Scientist: The target is protein-tyrosine phosphatase reductase: MNILIVCTGNTCRSPMAEAILKKAIKESGRSVEEYSISSAGISTANGMSASENSIKALKEIGIDLSNHRSKVITKKLIDESDIILTMTKSHKEILLQAVPKCKEKVYTFKGFANKNEEDISDPFGGNLDSYRSTMREIVYSVNEIVKKI

The starting nanobody, numbered sequentially along its chain, is: EVQLLESGGGLVQPGGSLRLSCAASGFTFSYYPMSWVRQAPGKGPEWVSGIFESSRYAYYADSVQGRFTISRDNSKNTLYLQMNSLRAEDTAVYYCARERYGIEGDRIVRPDVGSRGQGTLVTVSS

Predicted starting complex, target first:
């Protein structure tokens, strides 16, 4: 099962969500080799590091994000994915405009978790506490997402 | 029906500043990336700036980088363009536009600008 997580830059929210979901799958007793979890950005460059505050926040829950490198979203990544989870409704709308055929596999992160169409909060420009708050939103949603995959 | 209404244009001296506004209705504004496009007399349209769901994800044409600032207020369904250090070559009709995305080859692209308003004239002259 190929899961793609999408935000704008692939340096703040979606790297955290990718890593947290990978950890949750491993801890759930599921067969980890049945899942491929990745993330990408709509407007970014390949090879950028995760933001310092994303790395710091995830380190507090035992996850090392320092090796993350950003990836530009491509049609190939979209086509190869079984499920696409977007950080926001805006990201979902962009994907549906660009690749209308992906409609049945694209969900907002919170919408897939619990049918709540709210966005994952954007911590960019905020302090470490803002990133911790966003991390907690992601963890909460991931706990429900793991039950559905 | 998408409706976009630009305002704030006028006559300004070189080096001066203007702030353009665009009132949006007929769609869920917060779901759509937005842009400013300008058309100088006798020339084709030129993309100026774009913005995603928040002001943090803004991007600019090289010709305006560092002088113009795009922003939005989703609670007021309003897009803004703050124009500083204006030059004669900035003289144009400025249009607010809802961006439209497509695919070309393996890339997400903006093949053209979607719906736009009637425009507001900015004249930079001594």
């Amino acid at each position: 099962m190929n899961i793609l997580i999408v935000c704008t830059g692939n340096t703040c929210r979606s790297p955290m969500a990718e890593a947290i979901l990978k950890k949750a799958i491993k801890e759930s007793g599921r067969s980890v080799e049945e899942y491929s979890i990745s993330s990408a950005g709509i407007s970014t460059a390949n090879g950028m590091s995760a933001s310092e505050n994303s790395i710091k926040a995830l380190k507090e829950i035992g996850i090392d994000l320092s090796n993350h490198r950003s990836k530009v979203i491509t049609k190939k990544l979209i086509d190869e994915s079984d499920i696409i989870l977007t950080m926001t409704k805006s990201h979902k709308e962009i994907l549906l405009q660009a690749v209308p055929k992906c409609k049945e596999k694209v969900y907002t992160f919170k919408g897939f978790a619990n049918k709540n169409e709210e966005d994952i909060s954007d911590p960019f420009g905020g302090n470490l506490d803002s990133y911790r708050s966003t991390m907690r939103e992601i963890v909460y949603s991931v706990n429900e997402i793991v039950k559905k995959i | 029906e998408v409706q976009l209404l630009e305002s704030g244009g006028g006559l300004v001296q070189p080096g001066g500043s203007l702030r353009l506004s665009c009132a949006a209705s007929g769609f869920t504004f917060s779901y759509y990336p937005m842009s400013w496009v300008r058309q100088a007399p006798g020339k084709g349209p030129e993309w100026v700036s774009g913005i995603f769901e928040s002001s943090r994800y803004a991007y600019y044409a090289d010709s305006v980088q560092g002088r113009f600032t795009i922003s939005r207020d989703n609670s007021k369904n309003t897009l803004y363009l703050q124009m500083n250090s204006l030059r004669a070559e900035d003289t144009a009709v400025y249009y607010c536009a809802r961006e439209r995305y497509g695919i070309e080859g393996d890339r997400i692209v903006r093949p053209d600008v979607g719906s736009r308003g009637q425009g507001t004239l900015v004249t930079v002259s001594s």

All structures and binding outcomes here are predictions, with nothing measured.

What does the swap G102→E do in the binder's CDR3?

Colleague: The glycine only grazes target A98. The swap is predicted to be neutral, so the starting design remains the current lead. Glutamate also just brushes A98, apparently finding no partner for its charge.

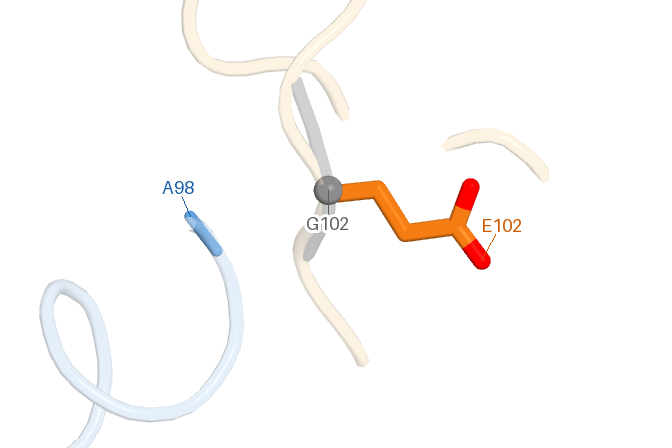
G102→E beside target A98, with the old residue gray, the new one orange and the target blue. In every panel, a dashed line is a polar contact in that particular model; the description keeps to bonds found in a majority of the models.

Scientist: What about I108→F, in the same loop?

Colleague: The isoleucine rests against target I73 and A98. This mutant ranks about the same and is set aside. The ring additionally reaches target I78, I94 and L95, while binder E53 sits near the like-charged target D122. Those effects may offset each other.

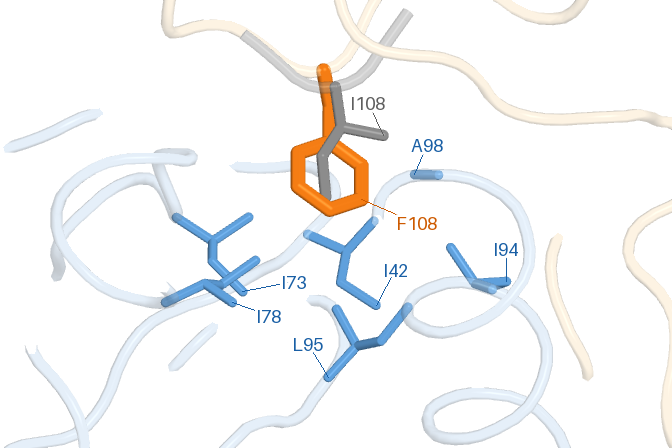
I108→F among target I73, I78, I94, L95 and A98.

Scientist: And D106→N?

Colleague: This CDR3 aspartate lies against target T74 and hydrogen-bonds to the backbone of K75 and K76, partly through its own backbone. The ranking hardly moves. Asparagine keeps all these contacts, suggesting the negative charge is dispensable.

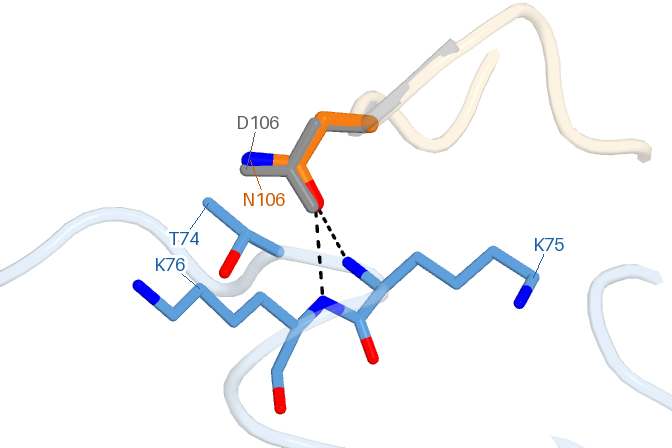
D106→N beside target T74, K75 and K76.

Scientist: How does Y32→F fare in CDR1?

Colleague: The tyrosine leans on target E93. Removing its hydroxyl is predicted to be neutral. Phenylalanine still meets E93, so the ring seems sufficient, although binder I108 loses touch with target I73.

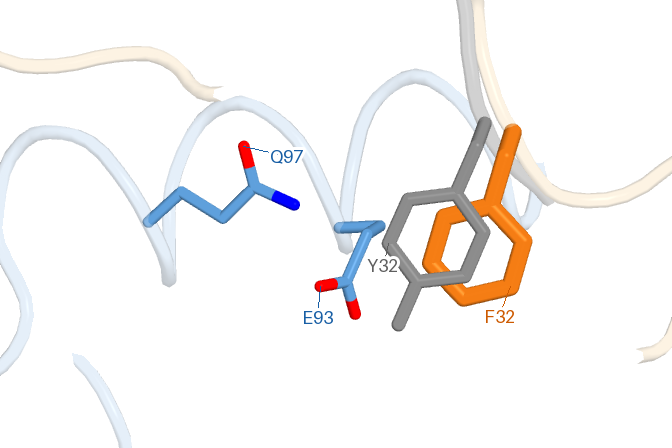
Y32→F near target E93 and Q97.

Scientist: What happens with D106→Q, at the aspartate lying along target T74 to K76?

Colleague: It ranks level with the current lead, which stays. Glutamine keeps the main-chain bond with target K75 and a bond to the K76 backbone but loses T74, and binder I103 leaves target A98 and V99. The backbone pairing probably matters more than this side chain.

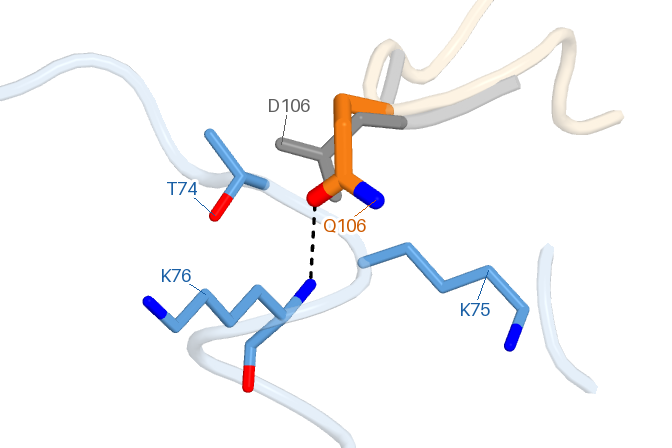
D106→Q alongside target T74, K75 and K76.

Scientist: And Y101→N, in CDR3?

Colleague: The tyrosine covers target I94, and its backbone hydrogen-bonds to target Q97. This mutant ranks far worse. It has no reliable pose to inspect, but a small polar amide is plausibly a poor substitute for a ring over a hydrophobic side chain.

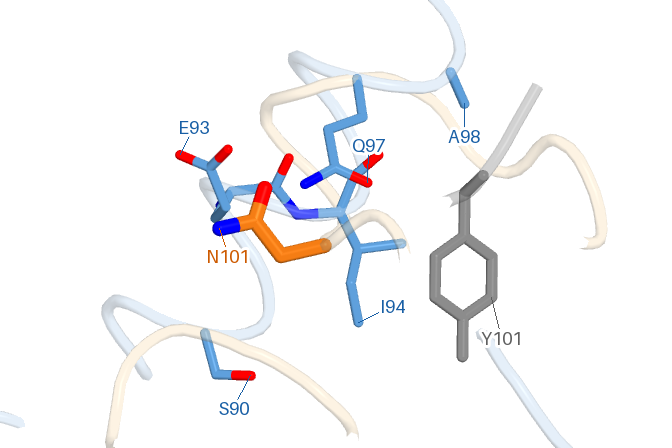
Y101→N laid onto the earlier design's pose, near target E93, I94, Q97 and A98.

Scientist: What does F52→L/D106→E give?

Colleague: F52, in CDR2, sits against target I42, S43 and I94, while binder D106 holds the stretch around target K75. The pair ranks lower, and its placement is uncertain. Given the tolerance seen at 106, I suspect the lost ring, but neither swap is isolated.

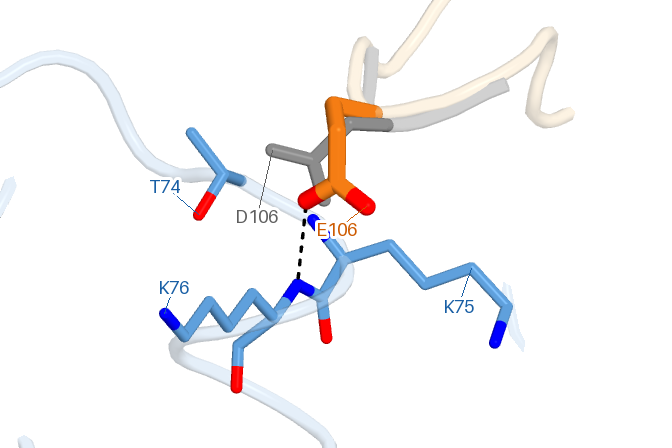
D106→E with target T74, K75 and K76.

Scientist: How about R56→H, in CDR2?

Colleague: The arginine forms a salt bridge with target D122, bonds to its backbone and touches target F124. Histidine ranks better, and this mutant becomes the current lead. It keeps only the F124 contact, and binder I108 slips off target I73. A compact ring may suit F124 better than a long flexible chain, though the contacts alone don't explain the gain.

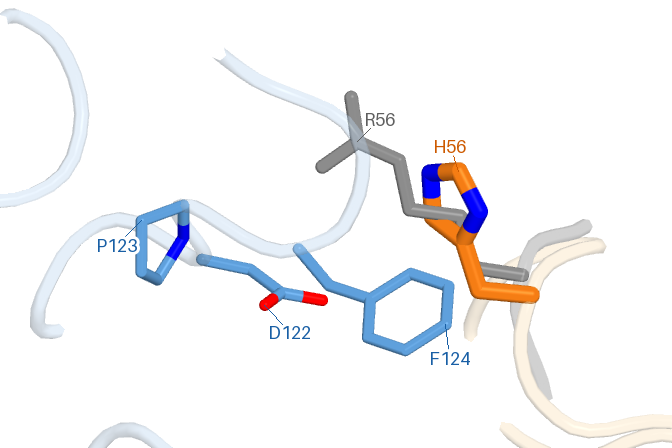
R56→H beside target D122, P123 and F124.

Scientist: From there, what does Y32→K/H56→L do?

Colleague: Binder Y32 now both touches and hydrogen-bonds to target E93, and binder H56 rests on target F124. The combination is predicted to be strongly deleterious. No trustworthy pose emerges. Lysine might seem a natural partner for E93, but both swaps remove rings, and either loss could be responsible.

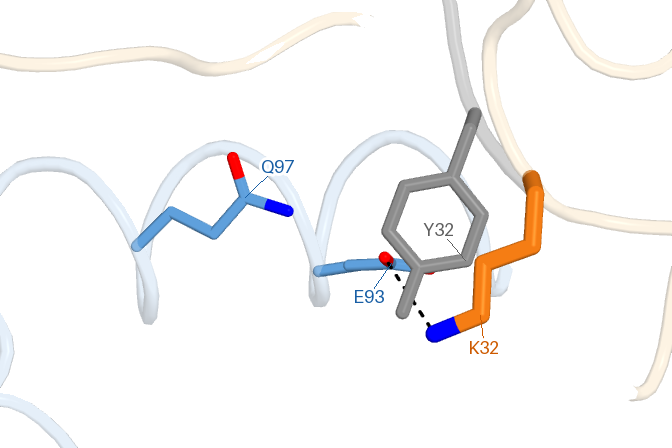
Y32→K near target E93 and Q97.

Scientist: And Y101→F/P111→A, both in CDR3?

Colleague: The tyrosine contacts target I94 and Q97, while the proline has no lasting target contact. This mutant ranks higher, and both swaps carry forward. Phenylalanine preserves the packing and the backbone bond, alanine stays off the target, and binder I108 regains target I73. Position 101 seems to need a ring more than a hydroxyl, but the gain could equally come from alanine relaxing the loop.

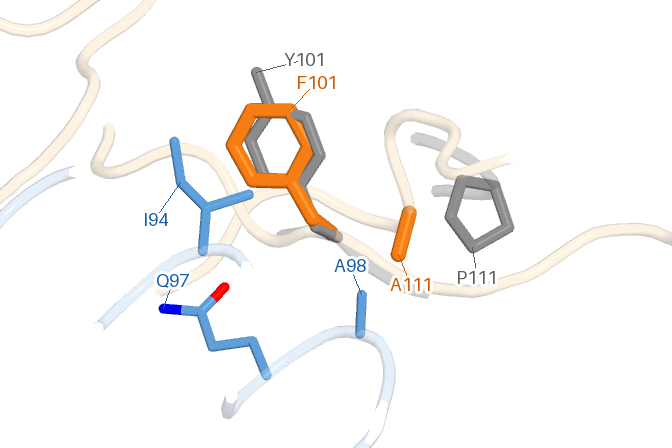
Y101→F/P111→A with target I94, Q97 and A98.

Scientist: What about R100→H/R107→S, in that same loop?

Colleague: R100 skims target Q97, and R107 lies against target V72. Together the swaps are predicted to be neutral, and neither is kept. Histidine settles onto Q97 while serine lets go of V72, so a gain may cancel a loss.

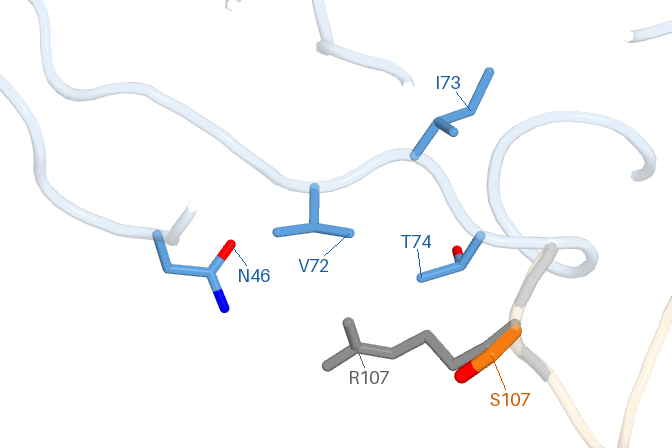
R107→S near target N46, V72, I73 and T74.

Scientist: How does F52→N/Y57→M fare in CDR2?

Colleague: In the current lead, F52 nestles against target T8, I42, S43 and I94. Binder Y57 touches target T8 and D122 and hydrogen-bonds to R13 and D122. The mutant ranks far lower. Neither new residue holds a steady contact, and binder E53 shifts onto target S90, giving up its bonds to T8, R13 and H91. One or both rings probably help position that polar network.

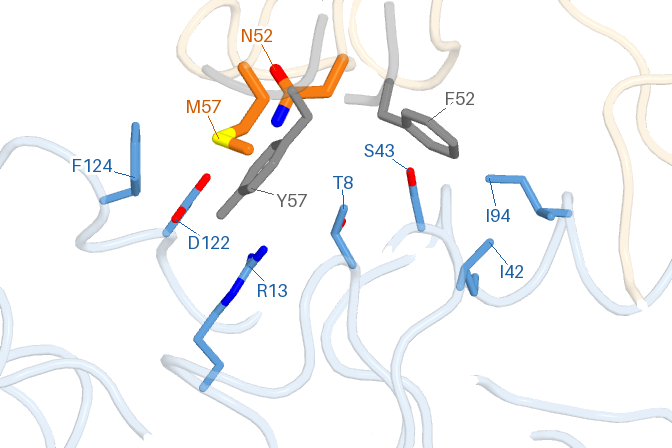
F52→N/Y57→M among target T8, R13, I42, S43, I94 and D122.

Scientist: And Y31→D/P33→V, in CDR1?

Colleague: Y31 lies along target K89 with a backbone hydrogen bond to S90, and P33 touches target I94. The pair is predicted to be beneficial and joins the current lead. Those contacts persist, and aspartate adds a salt bridge to K89. That may outweigh its closeness to the acidic target D119 and binder Y57's loss of target D122, though valine could also contribute.

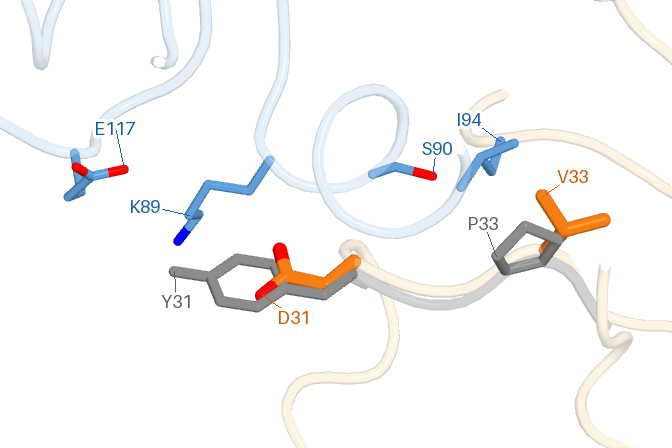
Y31→D/P33→V with target K89, S90, I94 and E117.

Scientist: What does E53→D/E104→R do?

Colleague: E53, in CDR2, hydrogen-bonds to target T8 and H91 and forms a salt bridge with R13, despite the nearby acid D122. E104, in CDR3, has no stable target partner. This mutant ranks worse. Aspartate loses those bonds and sits near target D119, another acid, while arginine finds no steady contact. The shorter reach at 53 is a plausible cause, though it isn't isolated.

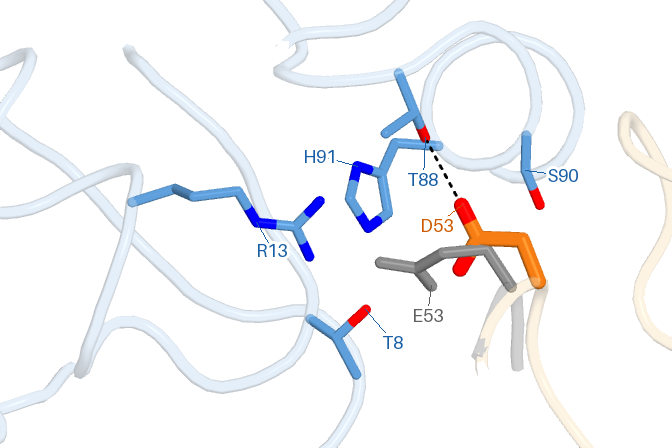
E53→D among target T8, R13, T88, S90 and H91.

Scientist: And E53→D/G105→D?

Colleague: The glutamate starts with the same network, and G105, in CDR3, lightly brushes target K75. This pair also ranks lower. Binder D53 rests on target S90, near the like charge of D119. Binder D105 makes no lasting contact, and its neighbor D106 loses target T74, so either loop could bear the cost.

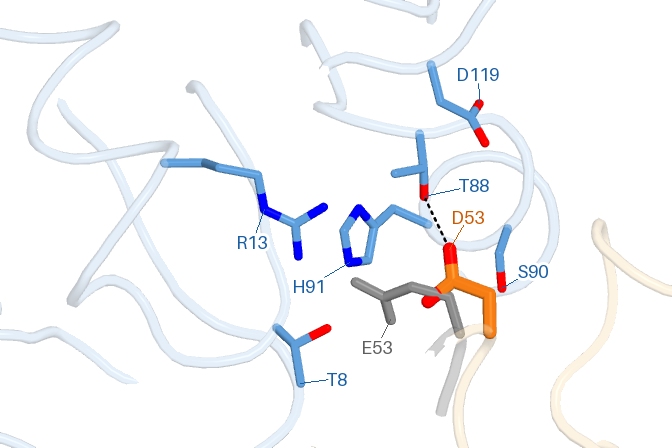
E53→D with target T8, R13, S90, H91 and D119.

Scientist: What about E53→D/D112→G?

Colleague: Unlike the well-connected E53, D112 in CDR3 has no regular contact with the target. The mutant ranks about the same and isn't adopted. Binder D53 again trades the network for target S90, this time without approaching D119. Avoiding that repulsion, or a freer CDR3, might compensate, so losing the network isn't always costly.

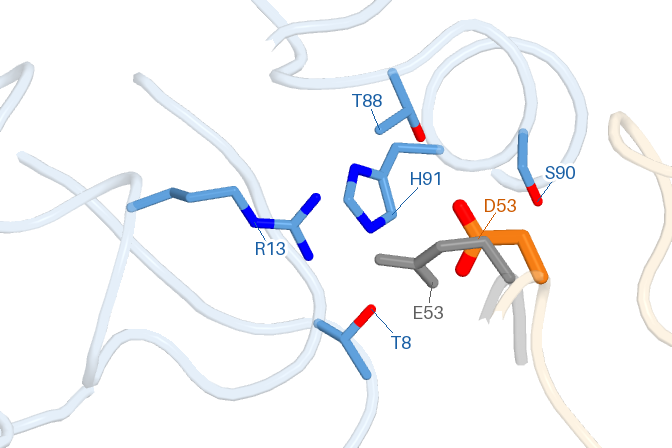
E53→D near target T8, R13, T88, S90 and H91.

Scientist: How does V33→P/E53→D compare?

Colleague: The valine touches target I94, and the glutamate links target T8, R13 and H91. The change is predicted to be deleterious. Proline still meets I94, and aspartate keeps the R13 salt bridge, near target D122, but loses both hydrogen bonds. That loss or proline's rigidity could explain it.

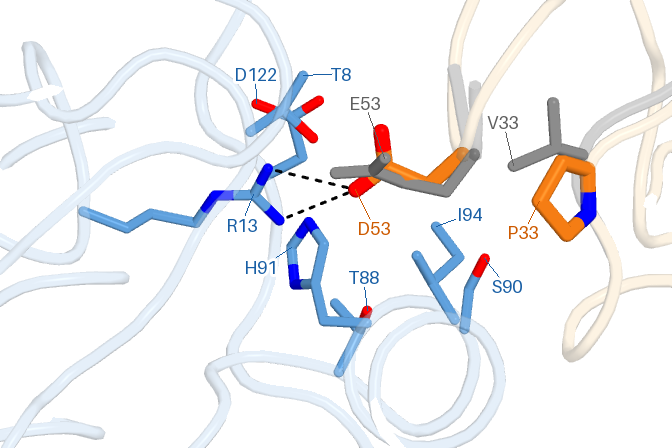
V33→P/E53→D with target T8, R13, H91, I94 and D122.

Scientist: And F52→Y/S54→Y, in CDR2?

Colleague: F52 fits against target T8, I42, S43 and I94, while binder S54 hydrogen-bonds to target D122. The mutant ranks worse. Binder Y52 keeps the same neighbors, Y54 presses on D122 without the bond, and binder H56 bonds to D122 instead. A hydroxyl in a largely nonpolar spot, or bulk at 54, may be unwelcome.

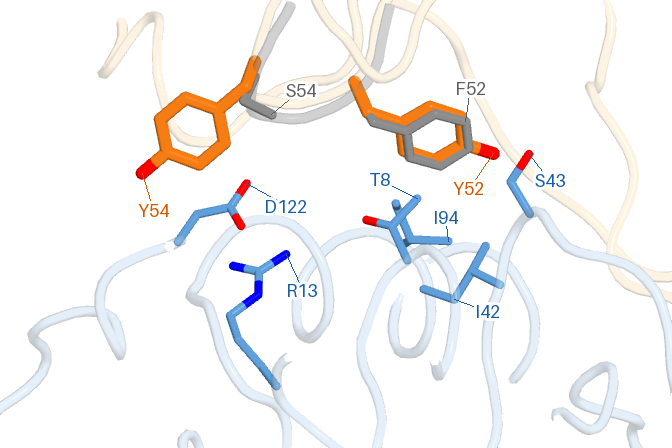
F52→Y/S54→Y among target T8, I42, S43, I94 and D122.

Scientist: Which design is best overall?

Colleague: The one carrying Y31→D/P33→V/R56→H/Y101→F/P111→A. It ranks far better than the start, with moderate confidence in its predicted interface.

Its sequence is: EVQLLESGGGLVQPGGSLRLSCAASGFTFSDYVMSWVRQAPGKGPEWVSGIFESSHYAYYADSVQGRFTISRDNSKNTLYLQMNSLRAEDTAVYYCARERFGIEGDRIVRADVGSRGQGTLVTVSS

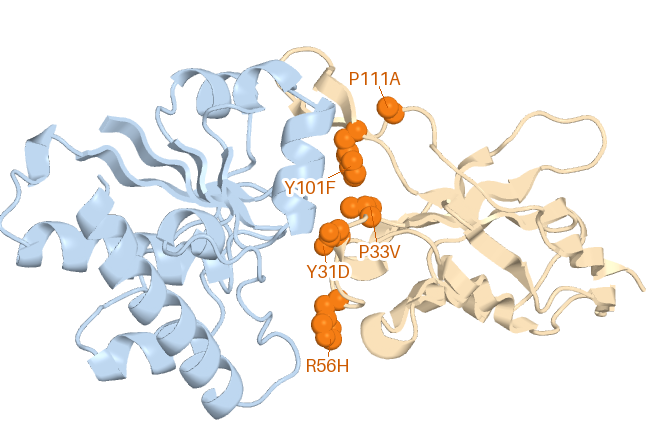
The whole final complex, with the target pale blue, the binder pale orange and side chains that differ from the start as orange spheres.

Scientist: So what does this target want from a binder?

Colleague: The predictions favor a hydrophobic center around target I94, made by binder V33 and the rings of F52 and F101. Binder I103 and I108 extend it around target A98, and extra bulk at 108 brings no gain. Rings also appear suitable at binder 32, 56 and 57, against target E93, F124 and T8 respectively.

Around that center, they favor an acid at binder 31 for target K89, a glutamate at 53 long enough to join target T8, R13 and H91, and a small hydrogen-bond donor at 54 for target D122, though all three preferences rest on paired swaps. Binder 106 pairs with the backbone of target K75 and accepts aspartate, asparagine or glutamine.

They argue against a small polar residue at 101 and, with less certainty about individual swaps, against stripping the other rings, replacing F52 or enlarging S54. Shortening E53 usually comes with a lower rank, so glutamate is the safer choice there.